Reshaping a minibinder for a bacterial DUF4143 protein

The target is a bacterial DUF4143 domain-containing protein, shown here in what may be a single domain: MLVNILSSQSARQITYSTLSSQIQITIDTVRRWIHTLCNLHLGFLVRPWYKNVSRSLRKEPKWFLRDWSLIEDPGARAETFIACHLLKAVEGWTDLGLGEFHLGYLRDKEQKEVDFIVTQDGKPWFLVEAKSADTKISPALRYYQNQLKVPLAFQVVLDTDYVDASCFQSPGSPLIVPARTFLSQLL

The starting design is a helical minibinder of 91 residues: GDDDEALDLRRRHGMLDFLSQLSRLPADEREAVMRAMRRLTPSERREFRRFSARQWRRLLRRFVSRYRASGRNPSRVVRIFREVLREVRRS

The two are predicted to dock like this:
Amino acid sequence: MLVNILSSQSARQITYSTLSSQIQITIDTVRRWIHTLCNLHLGFLVRPWYKNVSRSLRKEPKWFLRDWSLIEDPGARAETFIACHLLKAVEGWTDLGLGEFHLGYLRDKEQKEVDFIVTQDGKPWFLVEAKSADTKISPALRYYQNQLKVPLAFQVVLDTDYVDASCFQSPGSPLIVPARTFLSQLL
Amino acid sequence: GDDDEALDLRRRHGMLDFLSQLSRLPADEREAVMRAMRRLTPSERREFRRFSARQWRRLLRRFVSRYRASGRNPSRVVRIFREVLREVRRS
């Protein structure tokens, strides 16, 4: 039951009390079952990032499936595909001993959202917005890069041809990059 | 201060550039670098993480050159990396 619900909710915020009511089990049981599903590598949680870590822990996480190919909605599938690659990258970089890397997302009370933020040792490092084909820079991506003073920001476009060029040459304004080019450079 | 913040931003940008360059190496050379990085001591890791972008690029270039000169000898990988790390730190 929970598995069926979560299989349809990749790239969405989840609320344990809502799931508890839908399935008619306790919130503690929902929490335990989600933890089990994460340990079995069915999916993972991405929390919102805030400067205040306590706030990050109290706010709704997003749920992502590990097997993005099962997702029917193209937008959710694209975001989940990027999430899986970014999660692998932050885990791999941490395993190499380069620091503590984590994946989060950005959202404020006015619903301005950036799909992903990657942090290094607790500090913003780069932002990622996933798009199918849109080559106009998202206003939220510019806004958050400026507000948080993030060194790099990428709008990653899935339906664009591969380009054999380094994505990481210049700091500054957000870059529009093909997904295949960007992801191939993360390791 | 502002100088510390600027240095930190440049270091973080340089780290992504280093990872990008590493990802574009031939698979055996990339794997050799990654194997050596996993074998660093905590002290060596702290030192490595404080390198500038220029130091990371120099380290990668020197390591690859010596690894190739060794006949791509897997048993020399960690030693070569440590020698290059120390040389680049001093320069």
């Amino acid at each position: 039951m929970l598995v069926n619900i979560l299989s349809s909710q990749s790239a969405r915020q989840i609320t344990y009390s809502t799931l508890s009511s839908q399935i008619q089990i306790t919130i503690d049981t929902v929490r335990r079952w989600i933890h089990t599903l994460c340990n079995l590598h069915l999916g993972f949680l991405v929390r919102p990032w805030y400067k205040n870590v306590s706030r990050s822990l109290r706010k709704e996480p997003k749920w992502f499936l590990r097997d993005w190919s099962l997702i029917e909605d193209p937008g959710a599938r694209a975001e989940t595909f990027i999430a899986c690659h970014l999660l692998k990258a932050v885990e791999g970089w941490t395993d190499l001993g380069l620091g503590e890397f984590h994946l989060g997302y950005l959202r404020d009370k006015e619903q301005k959202e950036v799909d992903f933020i990657v942090t290094q040792d607790g500090k913003p490092w780069f932002l990622v917005e996933a798009k199918s084909a849109d080559t106009k820079i998202s206003p939220a991506l510019r806004y958050y890069q400026n507000q948080l003073k993030v060194p790099l920001a990428f709008q990653v476009v899935l339906d664009t041809d591969y380009v054999d060029a380094s994505c990481f040459q210049s700091p500054g304004s957000p870059l529009i990059v093909p997904a295949r080019t960007f992801l191939s450079q993360l390791l | 201060g502002d100088d510390d913040e600027a240095l930190d931003l440049r270091r973080r940008h340089g780290m992504l550039d280093f990872l990008s360059q590493l990802s574009r190496l031939p698979a055996d050379e990339r794997e050799a670098v990654m194997r050596a990085m996993r074998r660093l001591t905590p002290s060596e890791r702290r030192e490595f993480r404080r390198f500038s972008a220029r130091q990371w690029r120099r380290l990668l270039r020197r390591f690859v050159s010596r690894y190739r000169a060794s006949g791509r000898n897997p048993s020399r990988v960690v030693r070569i990396f440590r020698e290059v790390l120390r040389e680049v730190r001093r320069s």

Every structure and outcome here is computed, and none is measured in an assay.

The binder's first helix makes most of the contacts. Its L16 lies against the target's W125, F126, L152 and F168, its L19 meets W93 and L98, and its S23 sits by the target's C-terminal residues. The binder's D8 and R24 form salt bridges with the target's K123 and D164, while its second and third helices cover the target's L96 to L98. Each variant is compared with the baseline, the best design so far, which at first is this one.

How does predicted binding shift, if at all, with S23A? It shifts upward. Serine in the binder's first helix hydrogen-bonds to the backbone of the target's S184 and touches Q185 and L187. Alanine keeps only the Q185 contact, but the binder's L19 now reaches the target's W125, and its H13 and R24 also gain contacts. Alanine favors helices and may let this one settle better, so the hydrogen bond seems dispensable. S23A enters the baseline.

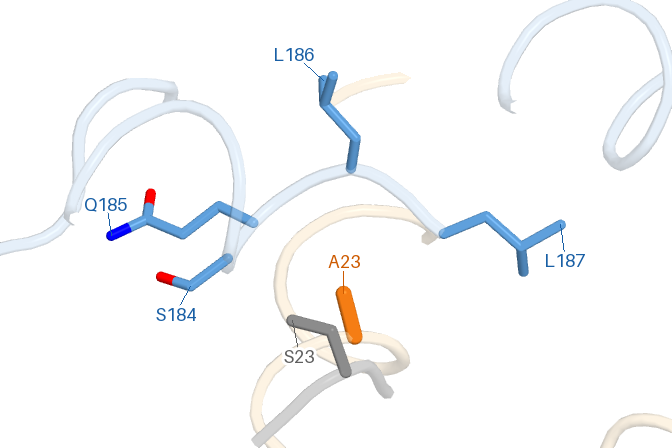
S23A beside the target's S184, Q185 and L187, with the old side chain in gray, the new one in orange and target residues in blue. The close-ups each come from a single predicted structure, whose polar contacts are dashed; the description keeps to bonds found in a majority of the models.

Would H13I+M15L+M37L be expected to compromise the binder's hold? Unlikely; the hold probably tightens. In the first helix, I13 gives up histidine's hydrogen bonds to the target's backbone and adds P151 to its contacts with L152 and P171. L15 stays on the target's W125 and trades L98 for F101. In the second helix, L37 only grazes the target's L96 and L98, where methionine rested. Branched hydrocarbon side chains plausibly suit this nonpolar surface, though no single change can take the credit. All three are carried forward.

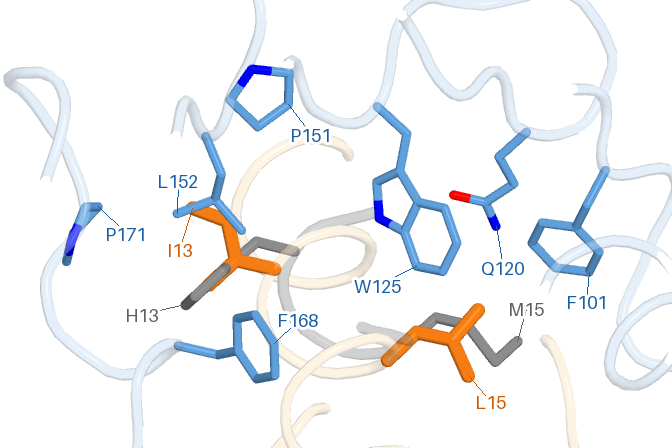
H13I and M15L with the target's F101, W125, P151, L152 and P171.

Would M34K be predicted to bind more weakly than the baseline, or more strongly? Probably neither. Both methionine and lysine at this second-helix position lie against the target's L96, presumably because lysine's carbon chain can stand in for methionine's. The baseline keeps M34.

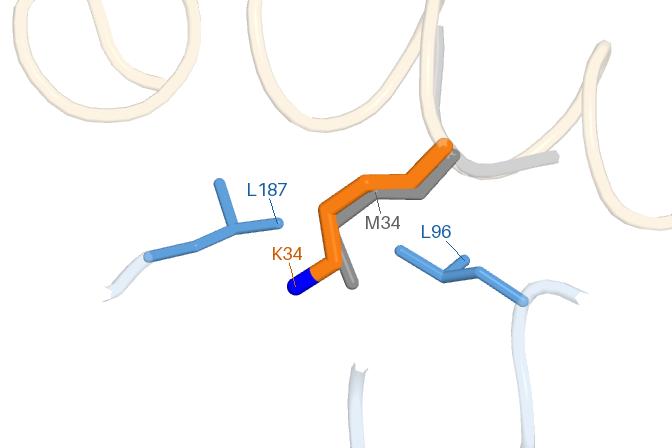
M34K near the target's L96 and L187.

Could L16N cost the binder some of its predicted grip? Yes, a great deal, and no reliable bound arrangement emerges. The baseline's leucine sits among the target's W93, W125, F126, L152 and F168. A short, polar amide probably covers these hydrophobic residues poorly and loses favorable contact with water. The change is dropped.

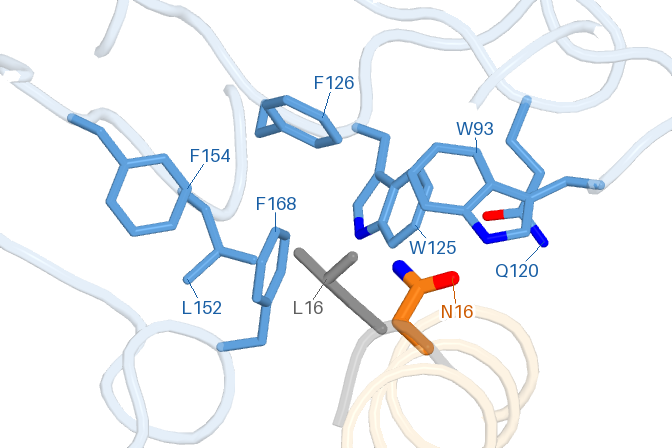
L16N among the target's W93, W125, F126, L152 and F168.

Which way, if any, does L22F move computed binding? Downward. Leucine at this first-helix position only brushes the target's L187, and phenylalanine makes firmer contact, yet the binder's L16 loses the target's W93. The bulky ring may disturb how the helix sits, so more local contact need not help. L22 stays.

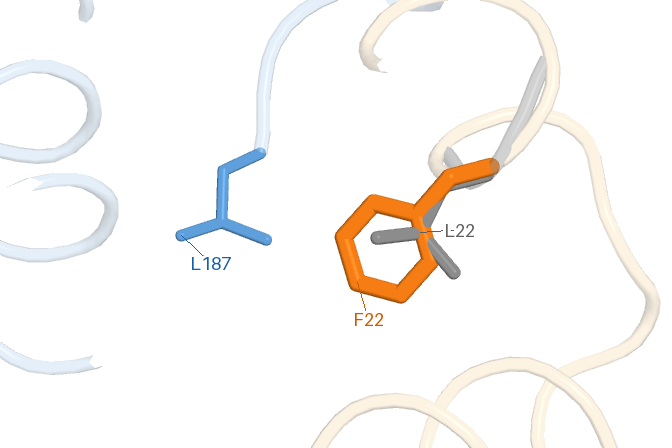
L22F next to the target's L187.

Is L19M likely to compromise the modelled hold? Yes, it probably does. Leucine touches the target's W93 and W125. Methionine keeps W93 but exchanges W125 for L98, and the binder's L15 comes away from the target's F101. The compact leucine may fit between the tryptophans better than a flexible chain does, and it remains in the baseline.

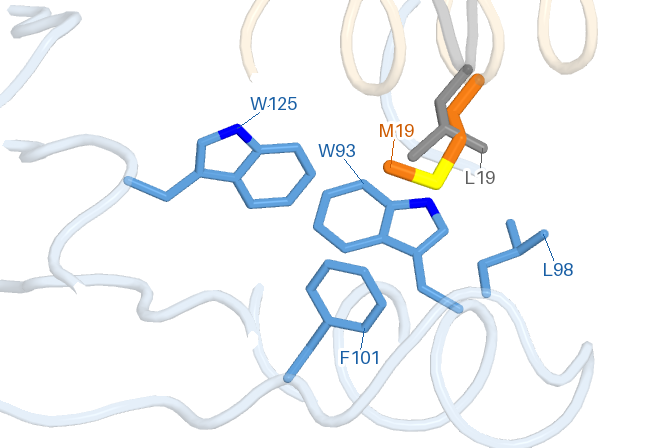
L19M with the target's W93, L98, F101 and W125.

Should we expect L16K to bind more weakly or more strongly? Far more weakly, with no dependable placement on the target. Lysine brings a charge to the aromatic and aliphatic cluster around the target's W125, F126 and L152, where leucine sat. Burying that charge is probably costly, and the variant is set aside.

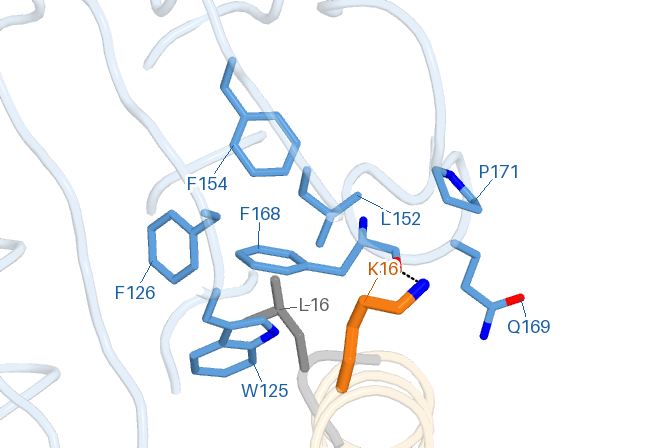
L16K amid the target's W125, F126, L152, F154 and F168.

Could D17E loosen the predicted grip? No, it stays about as before. Aspartate in the first helix skims the target's S166, F168 and Q169, and the longer glutamate reaches far enough to rest on F168. This looks like a rim position where a little extra contact matters little. D17 is retained.

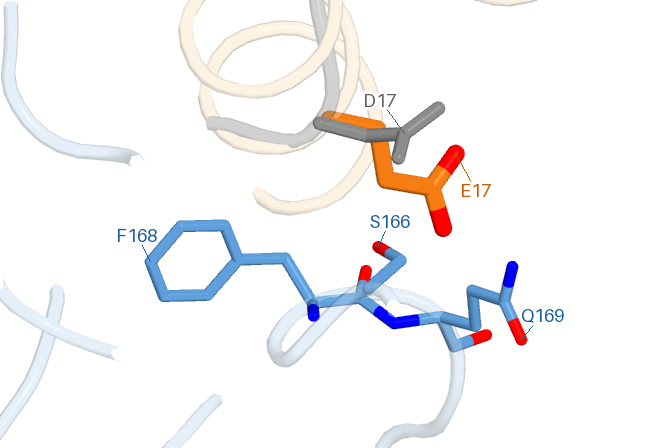
D17E alongside the target's S166, F168 and Q169.

What does A23Y do to computed binding? It leaves it roughly unchanged. In the current baseline, alanine touches the target's Q185 and L187. Tyrosine adds L186, while the binder's L16 loses the target's W93, and these effects may offset each other. There appears to be room for a ring here, but A23 stays.

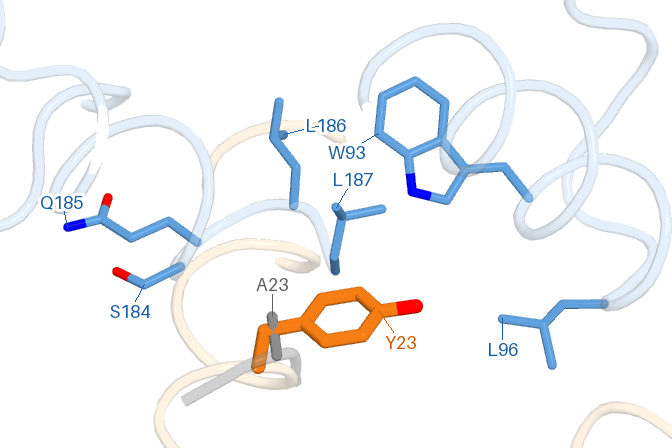
A23Y with the target's Q185, L186 and L187.

Would R49K be expected to weaken the hold? Unlikely; it probably stays the same. Arginine in the third helix lies against the target's L98, hydrogen-bonds to its backbone and forms a salt bridge with D121. Lysine is still long and positive but keeps only the packing against L98, which suggests those particular polar bonds are not essential. The baseline keeps R49.

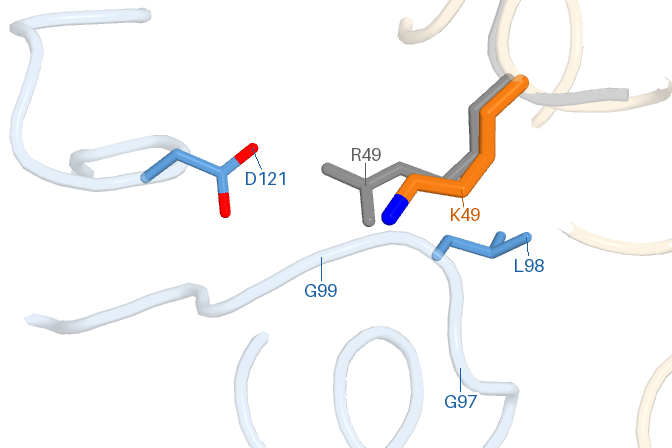
R49K near the target's L98 and D121.

Is L22V predicted to be weaker than the baseline, or stronger? Stronger, most likely. Valine settles against the target's L187, which leucine only grazed. The binder's L19 and R30 now reach L187 too, and L19 regains the target's L98, although the binder's L15 and M34 lose their contacts with F101 and L96. Taken with the phenylalanine result, this suggests that a smaller side chain lets the target's tail nestle closer. L22V is carried forward.

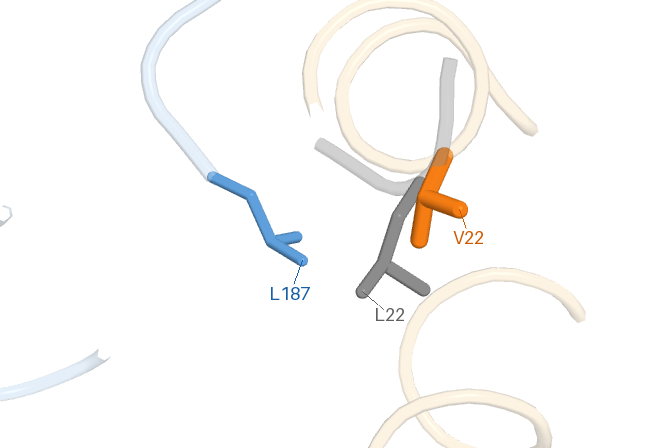
L22V against the target's L187.

Could S20K cost the binder any of its modelled grip? Yes, the grip loosens sharply. Serine and lysine at this first-helix position both touch the target's F168 and Q185, so the contacts do not explain the loss. Perhaps a long, charged side chain is hard to accommodate so close to the target. S20 stays.

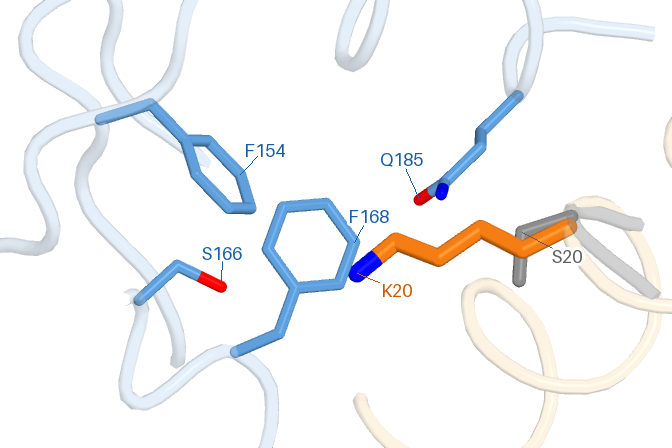
S20K beside the target's F168 and Q185.

How does predicted binding respond to Q21N+R24T+R38S? It falls. In the first helix, N21 loses glutamine's faint contact with the target's S166, and T24 gives up arginine's salt bridge to D164 while only skimming Q185. In the second helix, S38 scarcely reaches the target's L96, which arginine leaned on. All three side chains are shorter, and lost reach may be the problem, but their effects cannot be separated. None is kept.

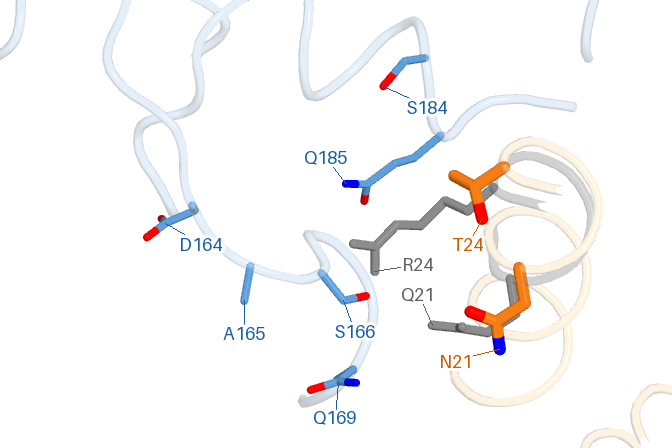
R24T and Q21N with the target's D164, S166, S184 and Q185.

Would L16Y be likely to compromise the computed hold? No, the hold probably tightens. Tyrosine keeps leucine's contacts with the target's W125, F126 and L152, exchanges W93 and F168 for F154 and Q185, and hydrogen-bonds to Q185. Unlike asparagine or lysine, it offers a broad ring along with a polar tip that finds a partner, which plausibly explains the gain. That gain comes even though the binder's R24 loses its salt bridge to the target's D164. L16Y joins the baseline.

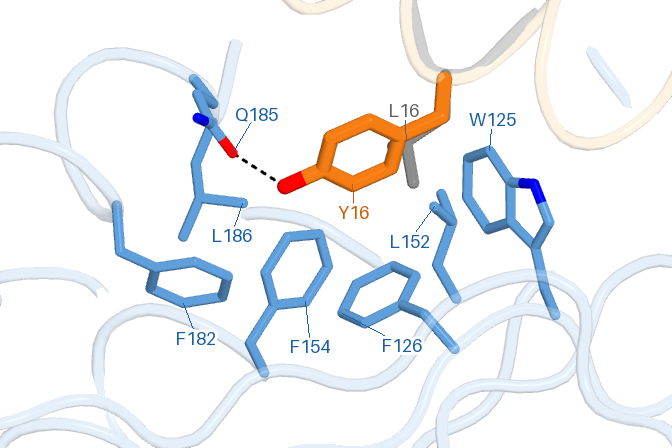
L16Y among the target's W125, F126, L152, F154 and Q185.

Would Y16H+R38V+F48V be expected to bind more weakly or more strongly? Much more weakly, and its position on the target becomes uncertain. Histidine is smaller and more polar than the tyrosine in the central cluster, and the valines shorten side chains that covered the target's L96 and L98. Earlier results make position 16 a suspect, but this variant does not isolate it. The baseline stands.

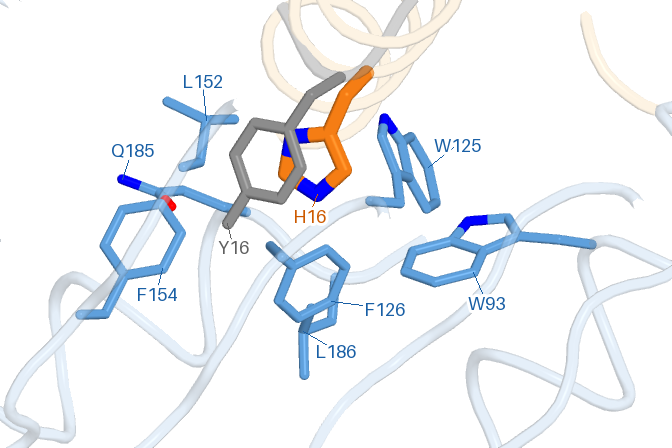
Y16H, with the variant laid onto the earlier design's pose, near the target's W125, F126, L152 and Q185.

Could R49Q loosen the predicted grip? Yes, severely. Glutamine hydrogen-bonds to the backbone of the target's G97 but loses arginine's contact with L98 and salt bridge to D121. Contacts also shift in the first helix, where I13 leaves the target's P151 and L152. Since lysine was tolerated in an earlier baseline without that bridge, what matters may be a long, positive side chain lying along L98. R49 stays.

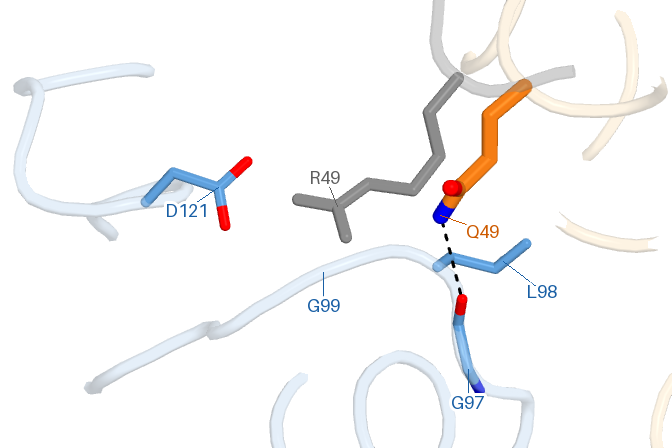
R49Q with the target's G97, L98 and D121.

Where does M34R+L37F+R49G take computed binding? Far downward. R34 trades methionine's contacts with the target's L96 and L187 for a hydrogen bond to the S184 backbone. F37 moves from the target's L98 to L96 and L187, and G49 loses both L98 and D121. The binder's L19 leaves L98 as well. Uncovering that leucine may be the cost, though no one change can be blamed, and all are discarded.

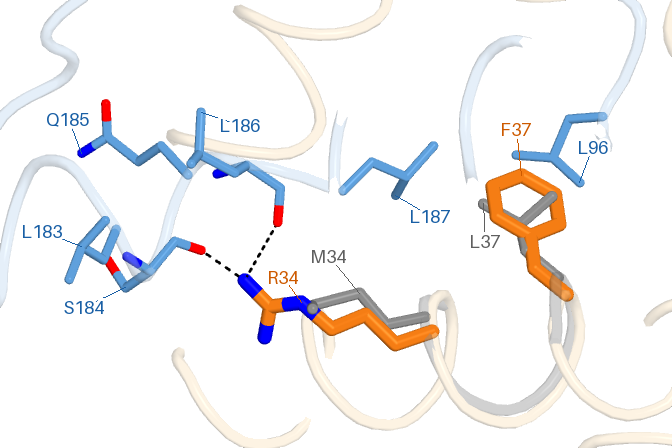
M34R and L37F, with the old binder laid onto the new pose, near the target's L96, S184 and L187.

Is R12F+I13G+A23V expected to compromise the hold? Yes, greatly, leaving no trustworthy bound structure. The baseline's R12 touches the target's K123 and P151 and hydrogen-bonds to the P124 backbone, a bond phenylalanine's ring cannot make. Glycine removes the side chain that meets the target's P151 and L152 and tends to destabilize helices, while valine adds branching beside Q185 and L187. Any of these could contribute, and none is adopted.

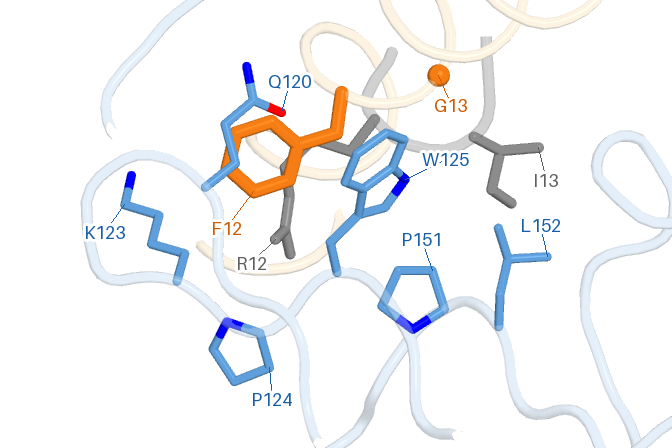
R12F and I13G beside the target's K123, P124, W125, P151 and L152.

The best design overall carries H13I+M15L+L16Y+L22V+S23A+M37L. It is predicted to bind far better than the starting design, with a confidently modelled interface, and its sequence is: GDDDEALDLRRRIGLYDFLSQVARLPADEREAVMRALRRLTPSERREFRRFSARQWRRLLRRFVSRYRASGRNPSRVVRIFREVLREVRRS

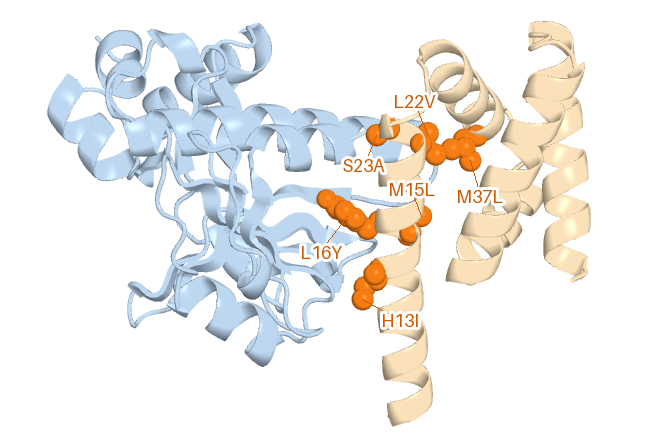
The final complex, with the target in pale blue, the binder in pale orange and side chains that differ from the start as orange spheres.

What, then, does this target want from a binder? The predictions favor a first helix with a large, mostly nonpolar side chain at 16, best of those tried a tyrosine that meets the target's W125, F126, L152 and F154 and hydrogen-bonds to Q185. They favor leucine at 19 against the target's W93, L98 and W125, a small serine at 20, and a compact valine at 22 against L187. Alanine does better than serine at 23, where tyrosine is also tolerated. I13, L15 and L37 are supported as a group, and the binder's R12, R24, R38 and F48 are sensible to keep, though none was tested alone. At 49, the predictions favor arginine or lysine along the target's L98, while positions 17 and 34 accept the substitutes of similar size tried singly there.

They argue against asparagine or lysine at 16, methionine at 19, lysine at 20, phenylalanine at 22 and glutamine at 49. Throughout, the predictions seem to reward a side chain's fit to the target's hydrophobic surface more than added bulk or any one extra polar bond.